The target is an acetyltransferase from Chitinophagaceae bacterium.

Target sequence: MIAANVTINPLAFIATGAICNTGCIVEHECAVGEFAHIGPGAVLCGNVKVGAGSFVGANAVIRQGVTIGNNAMIGAGAVVVKDVADGVTVVGVPAK

Starting minibinder: SREERLFRKLRKHIPAFMRIHREFQREGRLSPAAKRIYRRILRSSGVSPRDTLRFARVNFGEEFARALQ

Folding the sequences together gives this model.
């Protein structure tokens, strides 16, 4: 599902059941896994991968090239600058 | 921050929030079953109804939060 004011740029892939919520930005070549949730206002910079079932909180920013694993949880407002393993929860700026 | 604290307290319930939010997006409303799941979150989380609704509003949107009320 793609909500209002969402930007999805070329070559981005949004899998079955994924939600791109209001005002989020999915930059070039991102992949959003099945049933993942991209929260309101979140930004996936270029070539970001979000694993299946993962939650990206409101207004989080995911740096270019980062891979977020399956069932990971990114807190609202977090700035993620390195990969996040499956099942891991990170919060804050920078996220850890 | 308040959002970090709420996130940490509610994080084990996020999968349930994601499931009922997906239903809401597909159907335009929350079923009685979805509302029962929300009430269970309220009982088990230790977070006030007001703060739980704030978490839902921030992370899932205004329309979803309104439907939970």
């Amino acid at each position: 599902m793609i909500a209002a004011n969402v930007t999805i740029n070329p070559l981005a892939f949004i899998a079955t059941g994924a939600i791109c919520n209001t005002g989020c930005i999915v930059e070039h070549e991102c992949a959003v896994g099945e049933f993942a949730h991209i929260g309101p206002g979140a930004v996936l910079c270029g070539n970001v991968k979000v694993g299946a079932g993962s939650f990206v909180g409101a207004n989080a920013v995911i740096r270019q090239g980062v891979t977020i694993g399956n069932n990971a949880m990114i807190g609202a407002g977090a700035v993620v600058v390195k990969d996040v393993a499956d099942g891991v929860t990170v919060v804050g700026v920078p996220a850890k | 921050s308040r959002e970090e604290r709420l996130f940490r307290k509610l994080r084990k319930h996020i999968p349930a929030f994601m499931r009922i939010h997906r239903e809401f997006q597909r159907e335009g409303r929350l079923s009685p079953a979805a509302k029962r799941i929300y009430r269970r979150i309220l009982r088990s989380s230790g977070v006030s109804p007001r703060d739980t609704l704030r978490f839902a509003r921030v992370n899932f949107g205004e329309e979803f939060a309104r439907a939970l009320q």

All structures and shifts in binding described here are computed, and none has been checked by experiment.

## Mutant 1: R8V+I14L

On binder helix 1, R8 grazes target V91, and I14 rests against target F55 and M73. The calculation strongly disfavors R8V+I14L. No reliable bound arrangement emerges, so contacts cannot tell us whether the lost charge or the altered branching matters more.

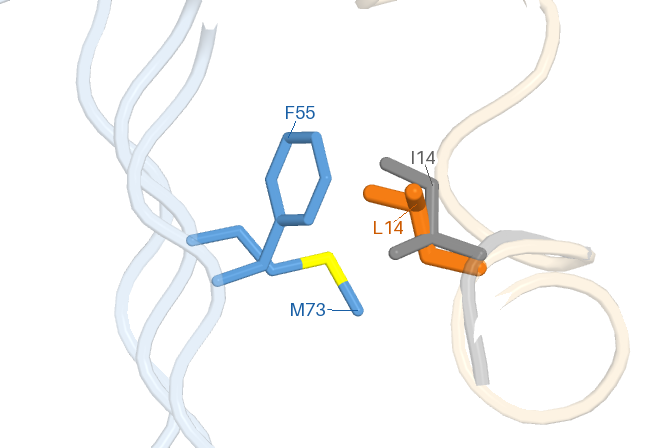
I14L overlaid on the earlier pose, with the old side chain gray, the new one orange, and target F55 and M73 blue. Only one of the repeated predictions is pictured each time, with dashes for its possible hydrogen bonds; only those that persist from model to model count as bonds in the text.

## Mutant 2: H21M+F60S

Binder H21 touches target I19. On helix 3, F60 lies against target H37 and F55 and makes a backbone hydrogen bond to target N21. By the model, H21M+F60S is far less likely to bind. Its placement is uncertain; losing the large phenyl ring is a plausible cause, though H21M may contribute.

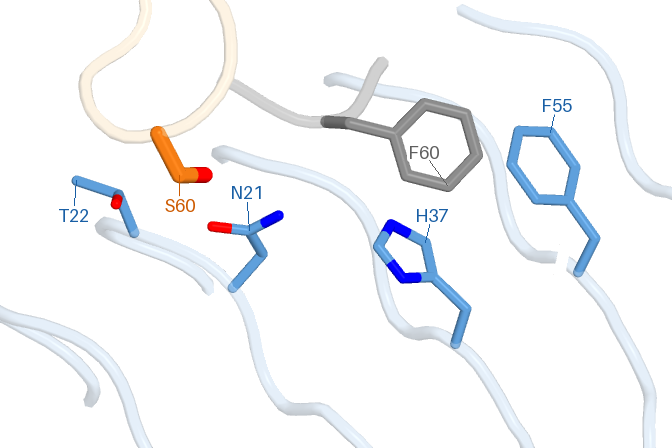
F60S overlaid on the earlier pose, with target N21, H37 and F55.

## Mutant 3: R11P+R54H

Binder R11 brushes target M73 and T89, while R54 has no lasting target contact. R11P+R54H is expected to reduce affinity sharply. No convincing complex forms, perhaps because proline, lacking a backbone NH, disrupts helix 1.

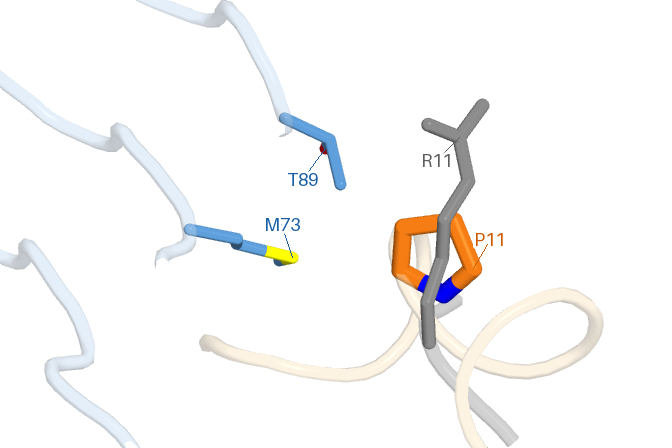
R11P overlaid on the earlier pose, with target M73 and T89.

## Mutant 4: E4D+R22Y

Binder E4 meets target V91, and R22, farther along helix 1, lies across target I19 and F35. The calculation favors E4D+R22Y, which becomes the running best. D4 keeps its neighbor, Y22 adds target G17, and binder R11 settles against target T89. An aromatic ring may suit this nonpolar patch, but neither change is tested alone.

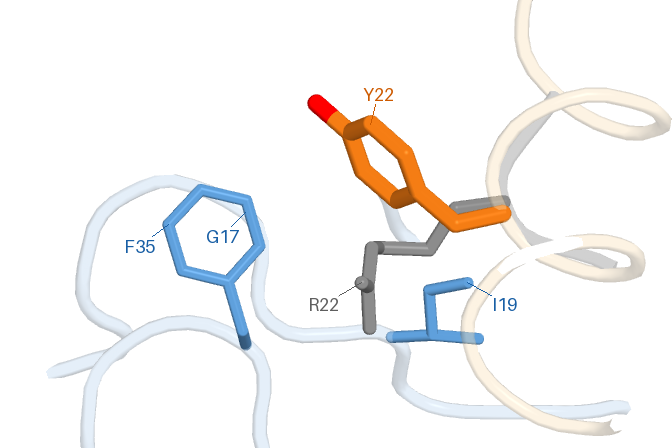
R22Y with target G17, I19 and F35.

## Mutant 5: D4Q+F7Y

Binder D4 touches target V91, while F7 nestles among target F55, M73, I74, G75, T89 and V91. A large loss of affinity is expected from D4Q+F7Y. Q4 only skims target G92, and Y7 loses M73 and I74. The added hydroxyl may fit poorly in these mostly nonpolar surroundings, although D4Q could also be responsible.

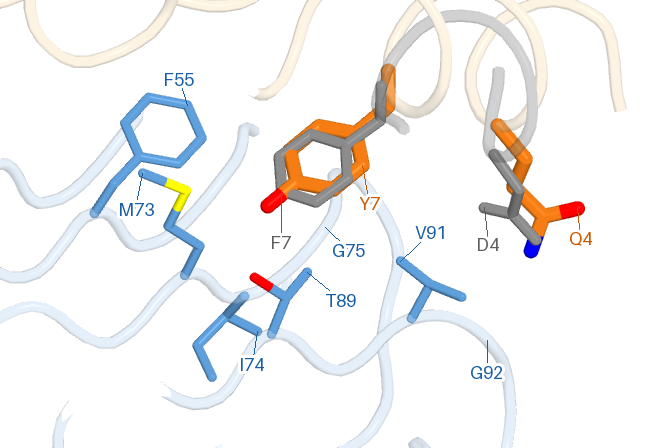
D4Q+F7Y with target F55, M73, I74, V91 and G92.

## Mutant 6: F7Y+R8I+H21P

These changes replace binder F7 in that same patch, R8 at the edge of target V91, and H21 against target I19. The mutant is much less likely to bind, by the model. It finds no dependable position, with both the hydroxyl and a proline inside helix 1 as suspects.

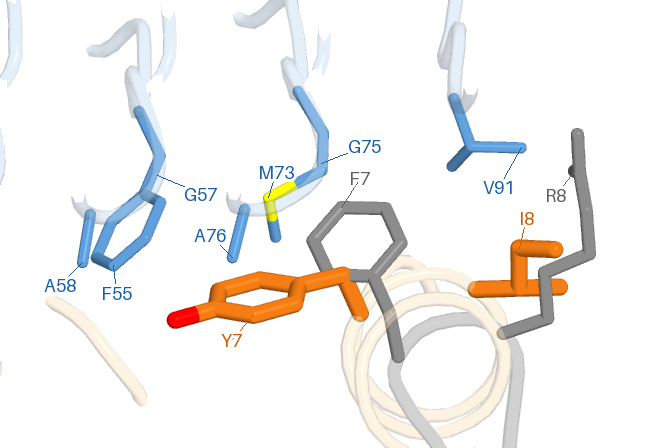
F7Y+R8I with target F55, M73 and V91.

## Mutant 7: F7Y+R11Q+I14K

Binder F7 and I14 share target F55 and M73, and R11 contacts target T89. F7Y+R11Q+I14K is heavily disfavored by the calculation and yields no clear complex. Lysine may put charge where it cannot be solvated. All three mutants containing F7Y fare badly, yet none isolates it.

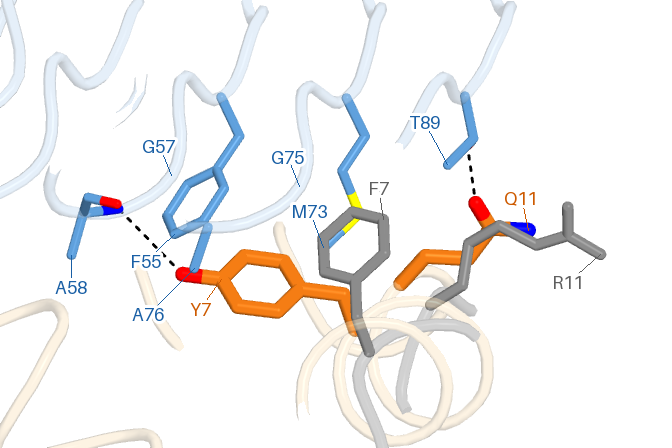
F7Y+R11Q with target F55, M73 and T89.

## Mutant 8: R11A+V58E

Binder R11 leans on target T89, and V58 in helix 3 lightly touches target P40 and A58. R11A+V58E is expected to reduce affinity. A11 scarcely reaches T89, and E58 stays marginal. The shortened side chain or the new charge may outweigh two gains: binder R8 hydrogen-bonds to the backbone of target K96, and binder M18 meets target G53.

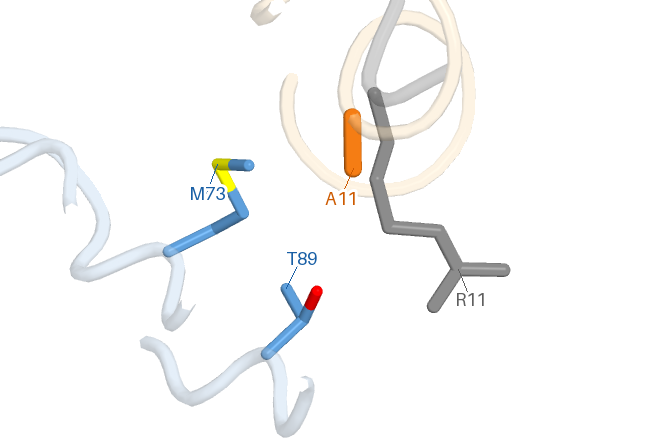
R11A with target M73 and T89.

## Mutant 9: R11N+Q25M

Binder R11 and Q25 contact target T89 and M1, respectively. With R11N+Q25M, predicted affinity is essentially unchanged, and the running best stays. N11 hydrogen-bonds to T89, and M25 adds target I19. Extra contacts need not help, possibly because a new hydrogen bond merely replaces one with water.

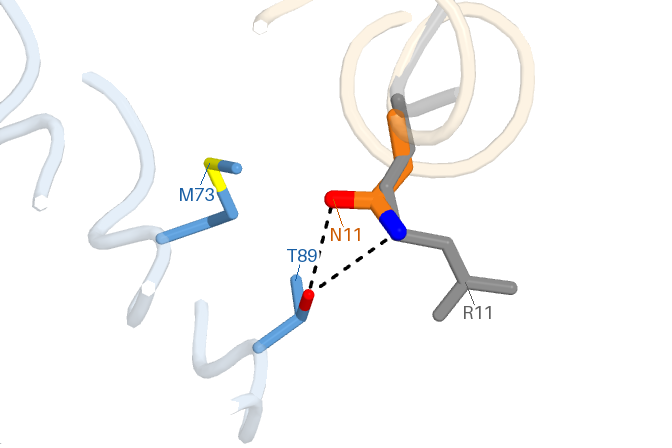
R11N with target M73 and T89.

## Mutant 10: F7L+S44E+T52V

Binder F7 covers the patch around target F55 and M73, whereas S44 (helix 2) and T52 (helix 3) make no persistent target contact. By the model, F7L+S44E+T52V is more likely to bind, and it becomes the running best.

L7 retains only target F55 and T89, and binder P15 leaves target M73. Meanwhile, binder M18 gains target G53, and Y22 gains target M1. These contacts do not readily explain the result. Leucine may let the helix reseat, or the other changes may stabilize the binder's fold.

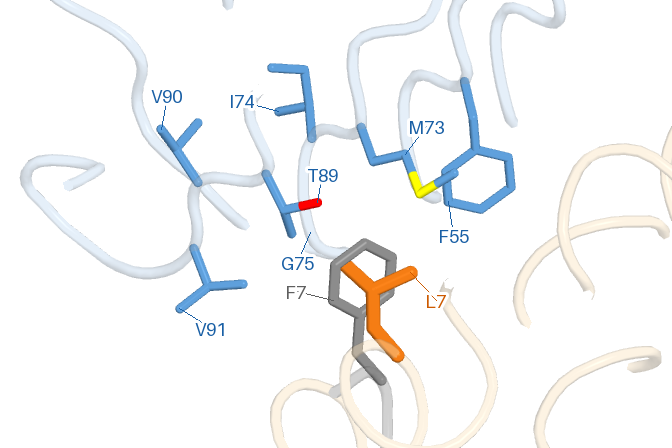
F7L with target F55, M73, T89 and V91.

## Mutant 11: N59D+F60P

Binder N59 touches target F55, makes a backbone hydrogen bond to target H37, and hydrogen-bonds to the backbone of target A58. Its neighbor F60 engages target N21, H37 and F55. The calculation strongly disfavors N59D+F60P. The binder has no trustworthy placement, perhaps because aspartate lacks the side-chain donor and proline distorts the backbone.

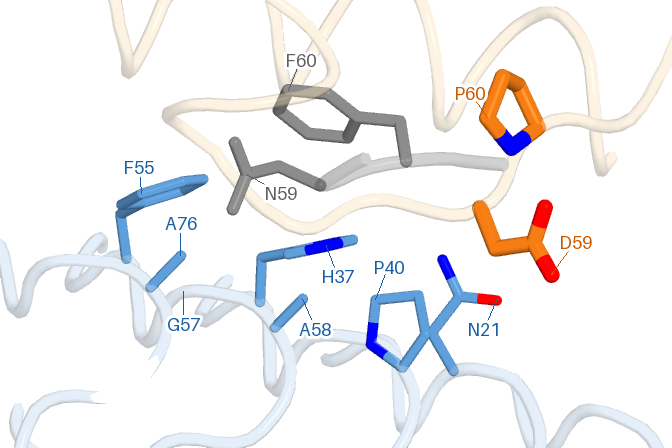
N59D+F60P overlaid on the earlier pose, with target N21, H37, F55 and A58.

## Mutant 12: R8N+F60H

Binder R8 skirts target T89, V91 and K96, and the F60 ring sits on target H37 and F55. Binding is far less likely with R8N+F60H, by the model. The complex is poorly defined. Histidine is aromatic but may be too small or polar here; R8N remains a possible contributor.

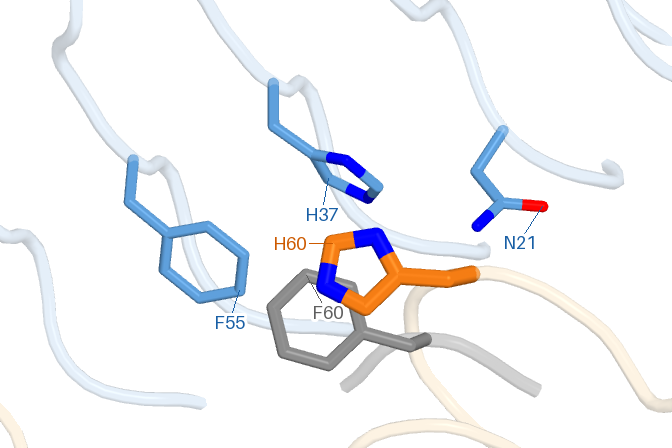
F60H with target N21, H37 and F55.

## Mutant 13: R8W+H21Q+F60L

The same two binder positions change along with H21, which contacts target I19. Affinity is expected to fall steeply. W8 meets target T89, while Q21 makes only glancing contacts. L60 keeps target N21 and H37 but loses target F55, and binder N59 loses its bond to H37. This suggests, without isolating it, that the phenyl ring helps seat helix 3.

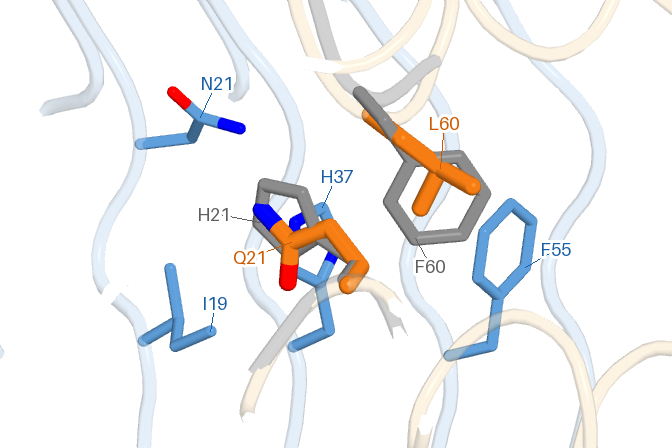
H21Q+F60L with target I19, N21, H37 and F55.

## Mutant 14: I14L+N59I

Binder I14 lies against target F55 and M73, and N59 hydrogen-bonds to target H37 and A58. I14L+N59I is disfavored by a wide margin in the calculation, with no reliable complex. Losing the polar side chain at 59 could explain this, but I14L also appears in mutant 1 and may carry its own cost.

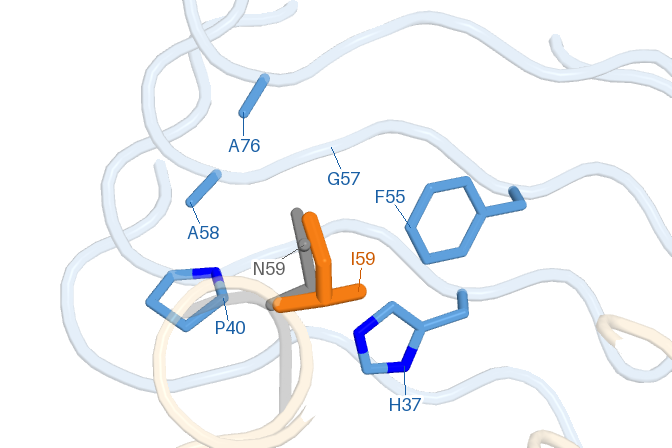
N59I overlaid on the earlier pose, with target H37, F55 and A58.

## Mutant 15: R8Q+R11I+R26E

Three helix 1 arginines change: R8 at the interface rim, R11 on target M73 and T89, and R26 on target M1. The model makes this mutant less likely to bind. I11 keeps both neighbors, but Q8 and E26 disengage. Binder L7 loses target F55 and T89, and Y22 loses M1. The long arginines may help position the helix.

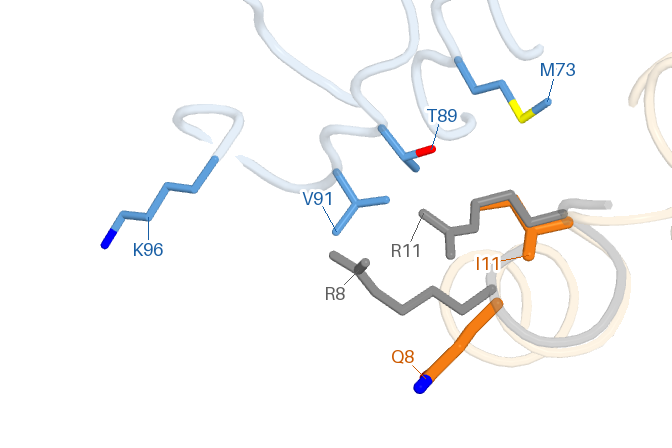
R8Q+R11I with target M73, T89, V91 and K96.

## Mutant 16: R26T+F55L+N59S

Binder R26 touches target M1. The binder's own F55 meets target F55, as does the hydrogen-bonding N59. R26T+F55L+N59S is expected to reduce affinity greatly. No clear bound position remains; the smaller side chains may fall short of their partners.

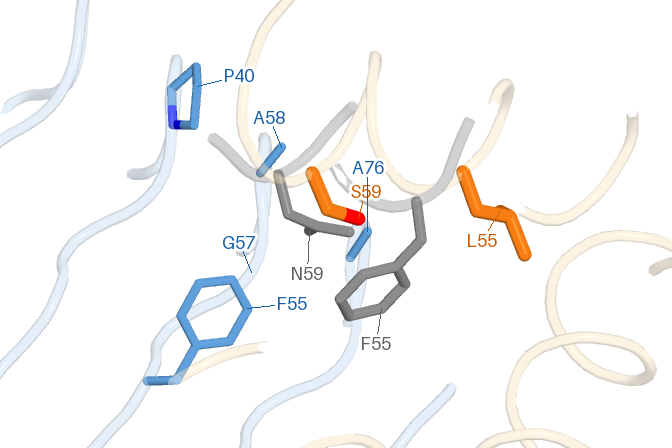
Binder F55L+N59S overlaid on the earlier pose, with target P40, F55 and A58.

## Mutant 17: E3D+R11Y+H21D

Binder E3 grazes target A76, R11 contacts target M73 and T89, and H21 contacts target I19. The calculation heavily disfavors E3D+R11Y+H21D. D21 gains a hydrogen bond to target H37, but D3 disengages, Y11 only brushes M73, and binder L7 loses target F55 and T89. The new bond apparently cannot offset looser packing along helix 1.

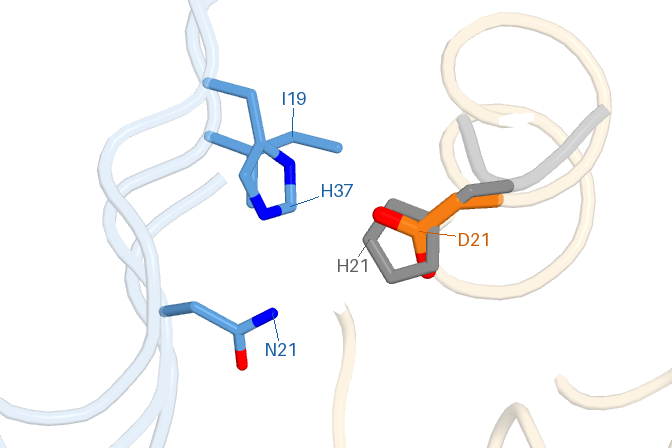
H21D with target I19, N21 and H37.

## Mutant 18: E3M+Y22R

Binder E3 just reaches target A76, and Y22 touches target M1, G17, I19 and F35. E3M+Y22R is expected to enhance affinity and becomes the running best. M3 remains peripheral, the restored R22 keeps only I19 and F35, and binder M18 gains target H37. Removing negative charge and restoring positive charge may help, but contacts leave the cause unclear. The result also cautions against crediting tyrosine for mutant 4.

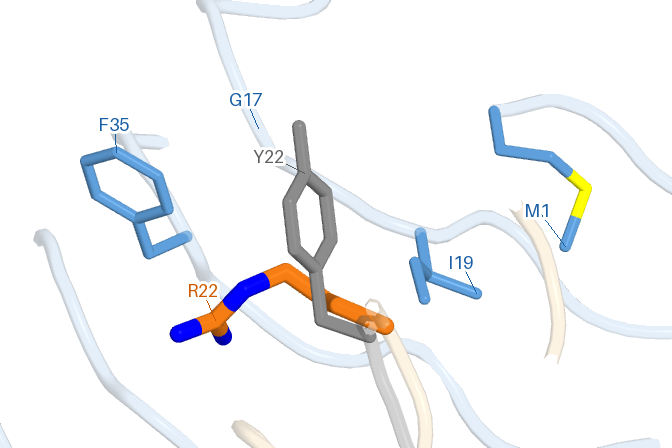
Y22R with target M1, G17, I19 and F35.

## What the target wants

Mutant 18 is the best design overall and, by the model, far more likely to bind than the start. It carries E3M+E4D+F7L+S44E+T52V.

Final sequence: SRMDRLLRKLRKHIPAFMRIHREFQREGRLSPAAKRIYRRILRESGVSPRDVLRFARVNFGEEFARALQ

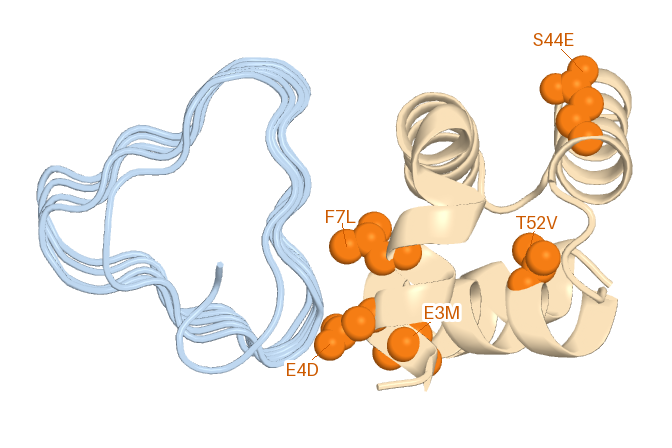
The final complex, with the target pale blue, the binder pale orange, and side chains that differ from the start as orange spheres.

The predictions favor a nonpolar cluster around target F55, built from binder L7, I14 and M18 on helix 1 and F55 and F60 on helix 3. They also favor keeping asparagine at binder 59 and phenylalanine at 60, which together hydrogen-bond to target N21, H37 and A58. Every mutant altering either is strongly disfavored, though each includes another change.

Along the rest of helix 1, the favored design places a short acidic D4 by target V91 and a long R11 across target M73, hydrogen-bonded to target T89. Binder H21, R22 and Q25 surround target I19, with the latter two reaching target F35 and M1, respectively. Position 22 accommodates arginine or tyrosine, and 11 appears to tolerate asparagine.

With the caution that changes always come in groups, the predictions argue against proline substitutions in the contacting helices, tyrosine at 7, leucine or lysine at 14, replacing H21, and stripping several arginines from helix 1. They favor preserving the central packing over adding isolated hydrogen bonds.